# Fitting a minibinder to a zinc ribbon protein

The surface this binder covers has two parts: cysteine-bearing loops with a methionine and a proline, and a neighboring helical face that mixes nonpolar and polar side chains. The target is a putative zinc ribbon domain-containing protein from Bacteroidota, and the sequence may be just one domain of it.

Target sequence: MENKIICQSCGMPLDTEAVKGTEKNGLKSNEYCKYCYEDGTFKNPKMNLEDMENNVKNQMKKLELHEYAIQKAVNILPALKRWKSN

Starting binder, a helical minibinder of 92 residues: GEEEEEEELSEVEKEIHKAIDKLAEMNISSIYLYIVESKLKSEEDKKEFLKILRKAEASIKDEDDLADFLEKLEKLMPKGKKQVEIFMKGFQ

Predicted starting complex, target first:
Amino acid sequence: MENKIICQSCGMPLDTEAVKGTEKNGLKSNEYCKYCYEDGTFKNPKMNLEDMENNVKNQMKKLELHEYAIQKAVNILPALKRWKSN
Amino acid sequence: GEEEEEEELSEVEKEIHKAIDKLAEMNISSIYLYIVESKLKSEEDKKEFLKILRKAEASIKDEDDLADFLEKLEKLMPKGKKQVEIFMKGFQ
């Protein structure tokens, strides 16, 4: 069982081919979503972990999600592949 | 209960949050699950969501179980993936 069902950059689900990003050779990524990653590169390459944490918080606040949910979603980010080696 | 209830969370909603927390430990996207919850309007739908979450917590062992779980979520809220897509476009 692998844990590759969420984007390793932002934590969103990768459950269909349509949401997957693309590698440089055009193949679908099983690790990153199309909103973060395309053509083998991150669309937001200057983001660091703190920037992504704030972005997730802000988007979840716009949806009026509970603070508990926001904190849980943010807490998963440091363990994701993109951020783990930083 | 706790005295820190700023919103009137129902008992069903409290149980949903516990189940989401457990599933997040299994690397299931809590962002998606909270988006789904936020769009459910009726207590009946929330109770069905809780049932789906508890079954997933108890039985997911591999990618096939996970795919079945996600398919059940889509049947419960067919527009859930679209709401996630709108959320994700905010990262661009």

Every structure and binding outcome here is computed, not measured. Each design is built on the running best, initially the starting binder, and compared with it. Substitutions always refer to the binder.

## Design 1: I35V and F91H

Binder Ile35 rests on target Leu63, while Phe91, in the binder's last helix, lies against target Cys10, Asn55, Val56 and Gln59. With I35V and F91H, predicted binding weakens. No reliable pose emerges. Shortening one hydrophobic side chain and making another polar could each undermine the packing.

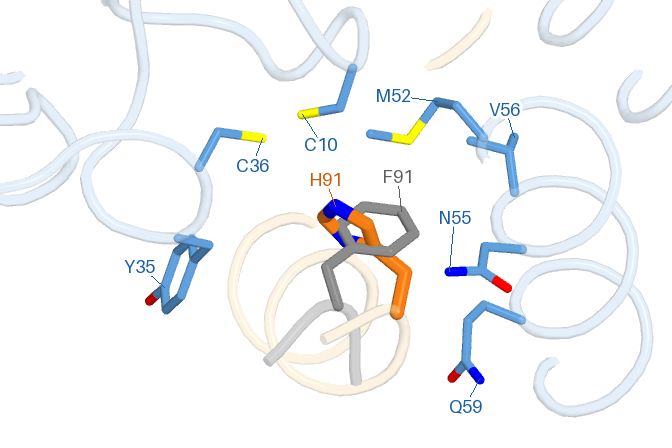
F91H near target Cys10, Asn55, Val56 and Gln59, with the old side chain gray, the new one orange and target residues blue. Here and below, any dashes link polar atoms that lie close in one sampled model; the description keeps to bonds found in a majority of the models.

## Design 2: E7Y, Y34F and I35T

Binder Glu7 grazes target His66; in the third helix, Tyr34 meets target Tyr68 and Ala69, and Ile35 meets target Leu63. Should E7Y, Y34F and I35T be made, recognition is expected to deteriorate. Again the binder cannot be placed with confidence. Both designs so far shrink Ile35, which makes it a suspect, although neither isolates it.

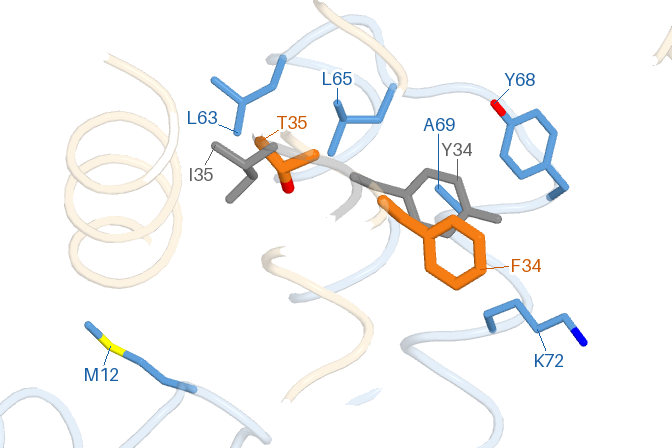
Y34F and I35T near target Leu63, Tyr68 and Ala69.

## Design 3: L9I, K81W and F87I

Binder Leu9 touches target His66, and Lys81 forms a salt bridge with target Asp15. Binder Phe87 spans target Met12, Gln59, Met60 and Leu63. Following L9I, K81W and F87I, the complex shows essentially unchanged predicted binding.

The pose shifts. Ile9 loses contact and Trp81 only brushes the target, but Ile87 keeps target Leu63 and gains a backbone hydrogen bond to target Gln59. New contacts at the binder's C-terminus may offset the losses.

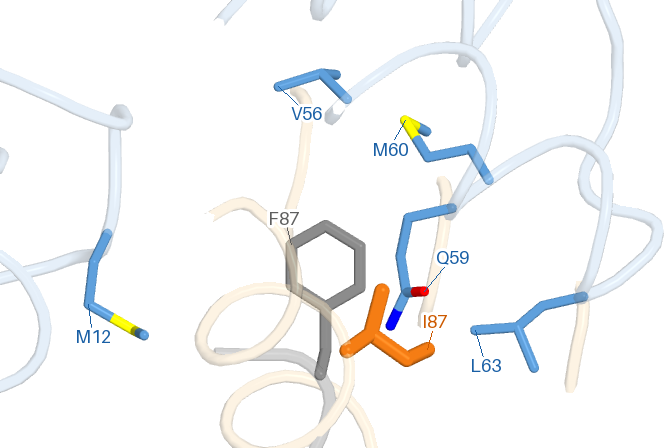
F87I near target Met12, Gln59, Met60 and Leu63.

## Design 4: H17Y, V84L and F91L

Binder His17 lies on target Tyr68, Val84 on target Met12, and Phe91 on the target patch around Cys10 and Val56. With H17Y, V84L and F91L, predicted binding improves, and this becomes the running best.

Each keeps its partners and adds more: Tyr17 reaches target His66, Leu84 target Pro13, and Leu91 target Met52, with a backbone hydrogen bond to target Asn55. Larger side chains at 17 and 84 and a more flexible one at 91 plausibly fit more closely, but the credit is shared.

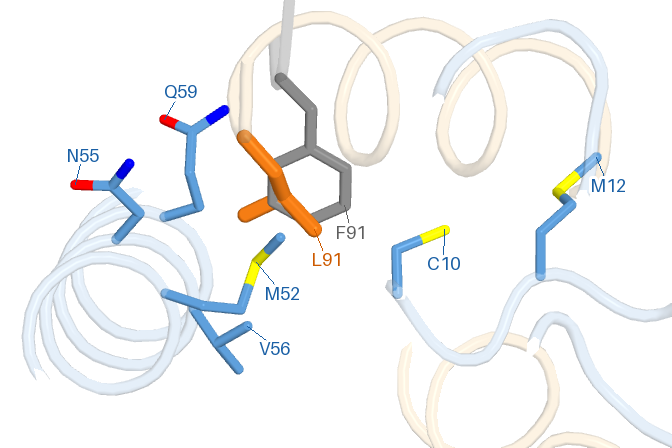
F91L near target Cys10, Met52, Asn55 and Val56.

## Design 5: E7R, L9E and S30A

Binder Leu9 leans on target His66, which Glu7 skims, and Ser30 skims target Ile76. Should E7R, L9E and S30A be made, modelled recognition continues much as before. None of the replacements holds a steady contact, suggesting that these peripheral positions contribute little.

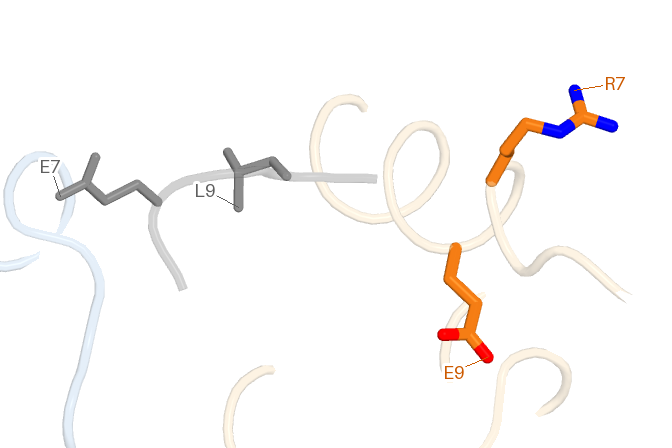
L9E and E7R, with the old binder laid onto the new pose and no target residue close enough to draw.

## Design 6: Y17F, Y34L and F87W

Binder Tyr17 covers target His66 and Tyr68, Tyr34 now meets target Ala69 and Lys72, and Phe87 lies on target Val56, Gln59 and Met60. Following Y17F, Y34L and F87W, predicted binding is impaired.

Phe17 trades target His66 for Ala69, and Leu34 adds target Ala73. Trp87 reaches target Leu63 but leaves Val56 and Met60, perhaps because indole is too bulky there. Binder Asp21 also loses its hydrogen bond to target Tyr68.

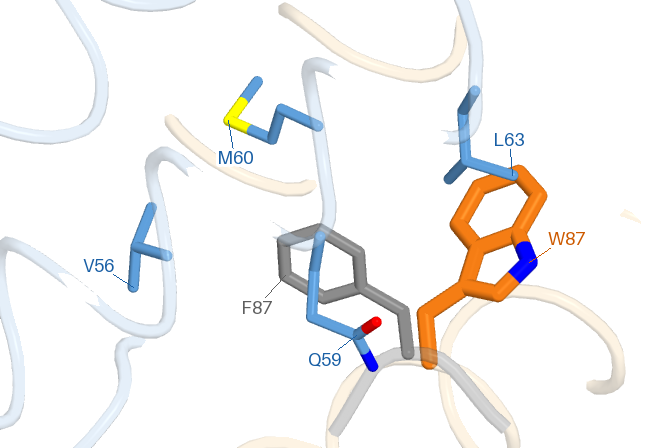
F87W near target Val56, Gln59, Met60 and Leu63.

## Design 7: Y34D, L84R and L91F

Binder Tyr34 sits on target Ala69 and Lys72, Leu84 on target Met12 and Pro13, and Leu91 beside target Met52 and Val56. With Y34D, L84R and L91F, predicted binding weakens sharply. There is no dependable pose. The starting binder accommodates Phe91, so I suspect the charges placed against largely nonpolar surfaces.

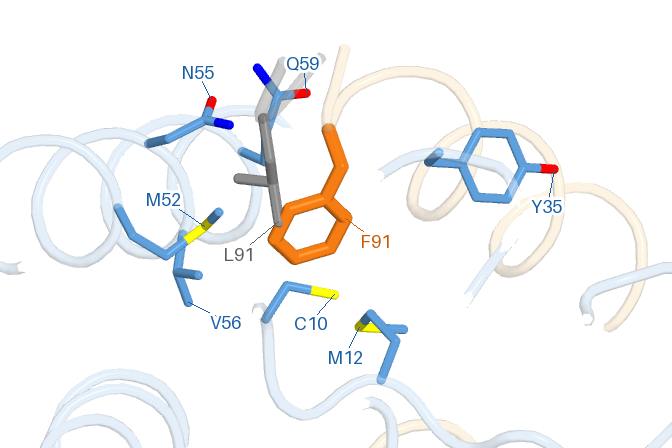
L91F near target Cys10, Met52 and Val56.

## Design 8: E6Q, N27F and E63Y

Binder Glu6 has no steady partner, loop residue Asn27 brushes target Lys4, Ile5 and Ile6, and Glu63 brushes target Asn3, Leu14 and Lys20. Should E6Q, N27F and E63Y be made, recognition is predicted to deteriorate.

Of the new residues only Phe27 engages, on target Lys4. Meanwhile binder Ser29 loses its hydrogen bond to target Gly11, Lys81 its salt bridge, and Leu84 its contact with target Pro13. The new ring may push the binder off this target loop.

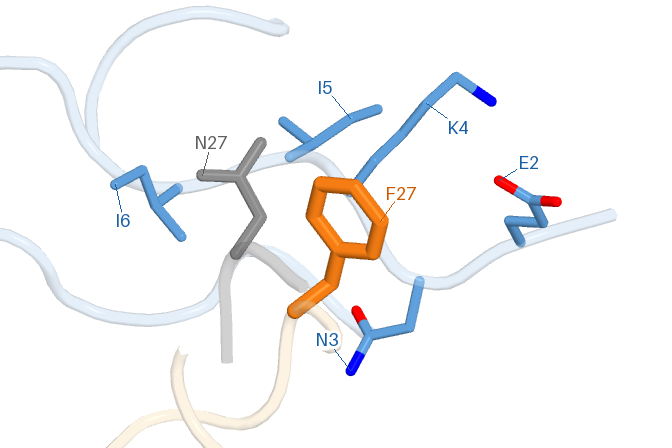
N27F near target Lys4, Ile5 and Ile6.

## Design 9: E6P, L66P and F87Y

Binder Glu6 is unengaged, Leu66 grazes target Asp15, and Phe87 lies on target Val56, Gln59 and Met60. Following E6P, L66P and F87Y, computed binding is about the same. Neither proline holds the target. Tyr87 packs against target Gln59, Met60 and Leu63, so a similar ring seems to do a similar job.

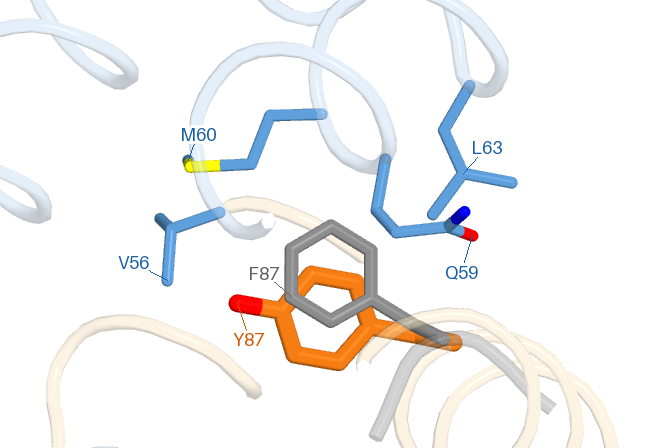
F87Y near target Gln59, Met60 and Leu63.

## Design 10: E63Y and L70I

In the binder's fifth helix, Glu63 makes only glancing contacts and Leu70 rests on target Asp15. With E63Y and L70I, predicted binding holds steady. Ile70 adds target Pro13, while Tyr63 finds no partner. This makes E63Y a less likely cause of the decline in design 8.

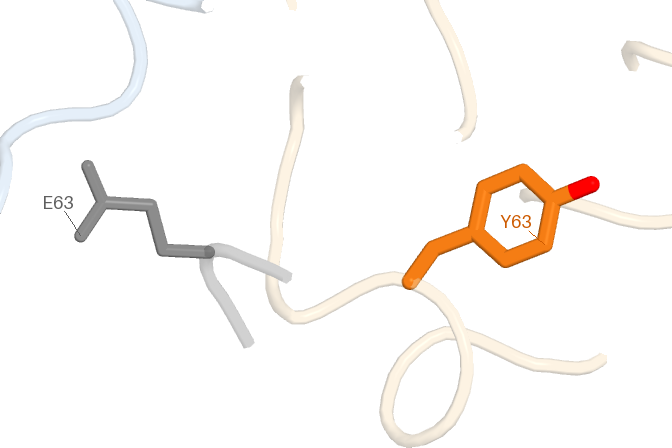
E63Y, with the old binder laid onto the new pose and no target residue near enough to show.

## Design 11: D21Q, I28W and L70R

Binder Asp21 hydrogen-bonds to target Tyr68 and pairs with target Lys72; Ile28 skims target Ile6, and Leu70 touches target Asp15. Should D21Q, I28W and L70R be made, modelled recognition deteriorates.

Arg70 gains a salt bridge to target Asp15, but neutral Gln21 only grazes target Lys72, and Trp28 merely brushes the target's N-terminus. The new ion pair probably cannot replace what the carboxylate provides.

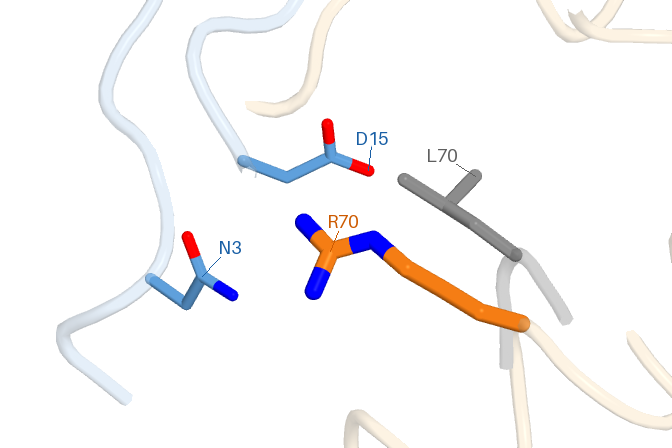
L70R near target Asn3 and Asp15.

## Design 12: K81M and Q92D

Binder Lys81 pairs with target Asp15, and the terminal Gln92 makes hydrogen bonds involving backbone atoms with target Tyr35 and Asn44. Following K81M and Q92D, the complex shows impaired predicted binding.

Met81 loses contact, and the shorter Asp92 only skims target Tyr35 and Lys43. Design 3 gives up the same salt bridge without a net cost, so the lost terminal contacts may matter here.

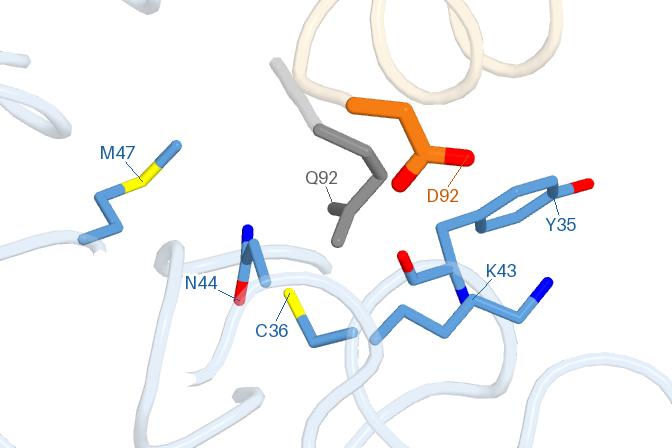
Q92D near target Tyr35, Lys43 and Asn44.

## Design 13: E7S, Y34R and I86L

Binder Glu7 and Ile86 graze target His66 and Gln59 respectively, while Tyr34 lies on target Ala69 and Lys72. With E7S, Y34R and I86L, predicted binding stays level. Ser7 and Leu86 remain marginal. Arg34 keeps both partners and adds target Met60, its long aliphatic stem presumably standing in for the ring.

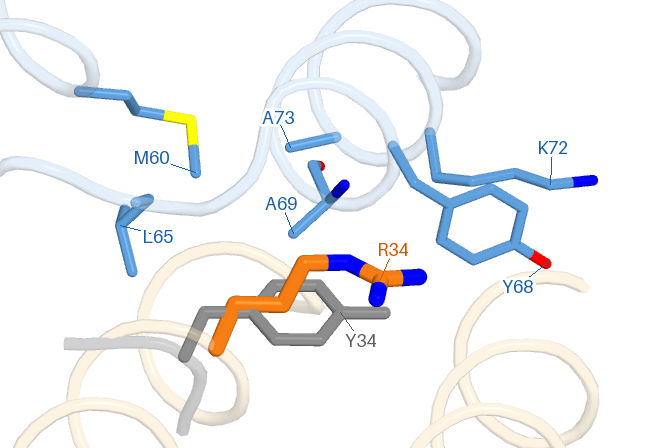
Y34R near target Met60, Ala69 and Lys72.

## Design 14: Q83V and F87L

Binder Gln83 brushes target Leu63, one turn from Phe87 on target Val56, Gln59 and Met60. Should Q83V and F87L be made, recognition is expected to deteriorate severely.

No trustworthy pose results. Losing the ring may leave a gap, though design 3 tolerates isoleucine there in a shifted pose. Valine, a poor helix former, could also contribute.

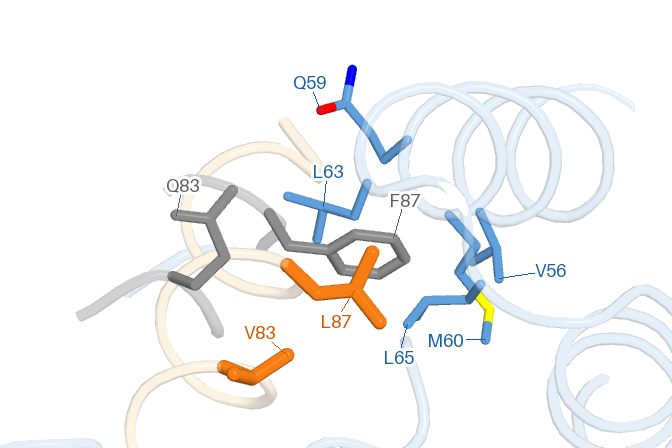
F87L and Q83V near target Gln59, Met60 and Leu63.

## Design 15: D21Q and F87A

Binder Asp21 holds target Tyr68 and Lys72, and Phe87 covers the target surface around Met60. Following D21Q and F87A, predicted binding is greatly impaired, and the placement becomes uncertain. Design 11 carries D21Q with a smaller loss, which points tentatively to alanine leaving too little to pack with.

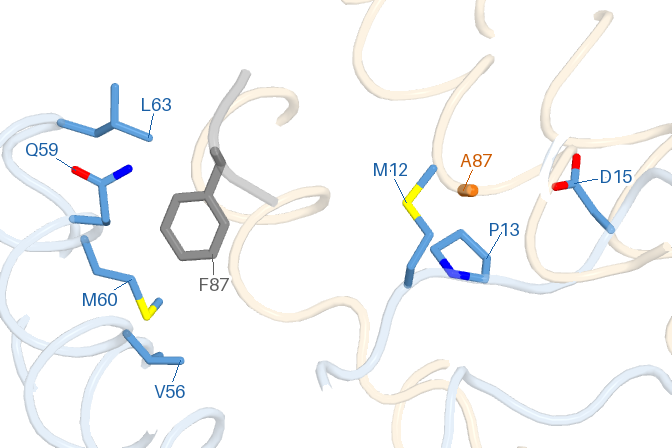
F87A near target Val56, Gln59 and Met60, with the variant laid onto the earlier pose.

## Design 16: Y17K and L91F

Binder Tyr17 spans target His66 and Tyr68, and Leu91 sits among target Cys10, Met52, Asn55, Val56 and Gln59. With Y17K and L91F, computed binding weakens.

Lys17 retains only target Tyr68. Phe91 loses target Gln59, and its backbone hydrogen bond moves from target Asn55 to Asn44. Both positions change in design 4, supporting the idea that at least one contributes to that gain.

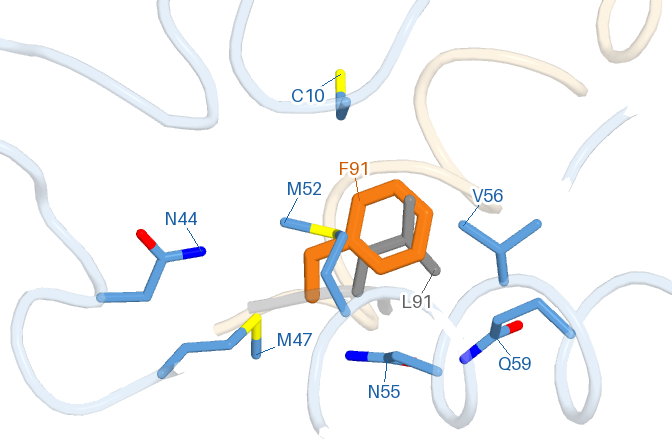
L91F near target Asn44, Met52, Asn55 and Gln59.

## Design 17: N27V and I31M

Binder Asn27 skims the target's N-terminal stretch, and Ile31 packs against target Ala73. Should N27V and I31M be made, predicted recognition deteriorates drastically. With no credible pose, contacts cannot explain it. Valine might strain the loop, or methionine might fit poorly where a compact, branched side chain sits.

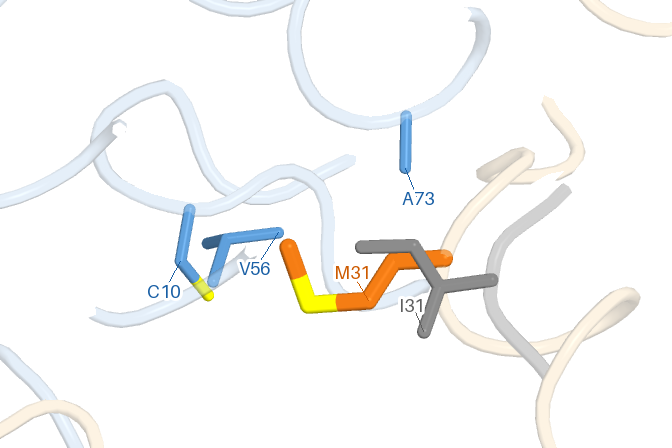
I31M near target Cys10, Val56 and Ala73.

## Design 18: E5L and L70Y

Glu5, in the binder's first helix, has no steady partner, and Leu70 touches target Asp15. Following E5L and L70Y, the complex shows improved predicted binding and becomes the running best.

Leu5 packs on target Tyr68, and binder Glu8 gains a hydrogen bond to target His66. Tyr70 covers target Pro13 and Asp15. Isoleucine reaches both without benefit in design 10, so the gain may come from the broader ring or the newly engaged first helix.

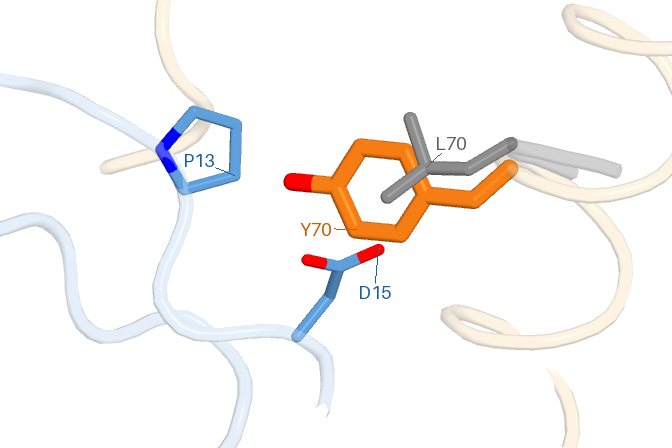
L70Y near target Pro13 and Asp15.

## Design 19: E6M, N27G and Q83K

Binder Glu6 is still unengaged, Asn27 grazes target Ile6, and Gln83 now rests on target Leu63. With E6M, N27G and Q83K, predicted binding improves, and these substitutions are kept.

Met6 packs against target Tyr68, which neither glutamine nor proline does in the earlier designs, and binder Glu2 gains a salt bridge to target Lys72. Gly27 remains marginal and Lys83 lets go. A better-seated first helix is a plausible explanation, though glycine might also relax its loop.

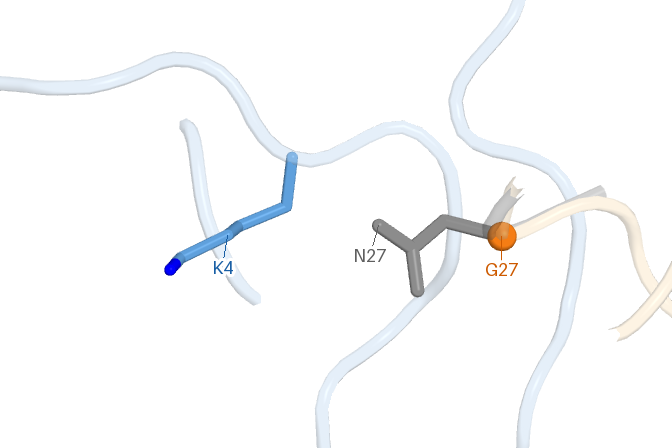
N27G near target Lys4.

## What the target wants

Design 19 is the overall best, with a confidently modelled interface and far better predicted binding than the start. It carries E5L, E6M, H17Y, N27G, L70Y, Q83K, V84L and F91L.

Final binder: GEEELMEELSEVEKEIYKAIDKLAEMGISSIYLYIVESKLKSEEDKKEFLKILRKAEASIKDEDDLADFYEKLEKLMPKGKKKLEIFMKGLQ

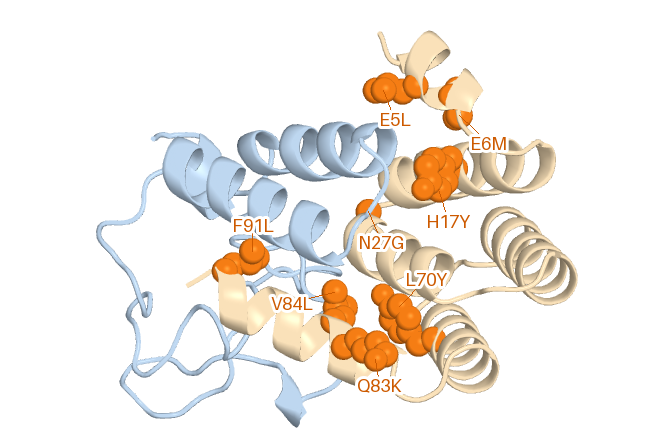
The final complex, with the target pale blue, the binder pale orange and side chains that differ from the start as orange spheres.

The predictions favor a hydrophobic face on the binder's last helix: Leu84 and Met88 against target Met12, phenylalanine or tyrosine at 87 against target Gln59, Met60 and Leu63, and Leu91 beside target Met52 and Val56. They also favor keeping binder Ile31 on target Ala73 and Ile35 on target Leu63, with a long side chain at 34, tyrosine or arginine, across target Ala69 and Lys72.

Around target Tyr68, the preferred arrangement is nonpolar packing from binder Leu5, Met6 and Tyr17, with acidic Asp21 and Glu2 close to target Lys72. Along the target's loops, the best model places binder Ser29 at Gly11, Tyr70 over Pro13, Lys81 beside Asp15, and Gln92 by Asn44.

The predictions argue against shrinking binder Ile35, neutralizing Asp21, crowding positions 27 and 28, or putting methionine at 31, aspartate at 34 or 92, arginine at 84, histidine at 91, or alanine, leucine or tryptophan at 87. Every substitution is tested alongside others, so these remain inferences about individual positions.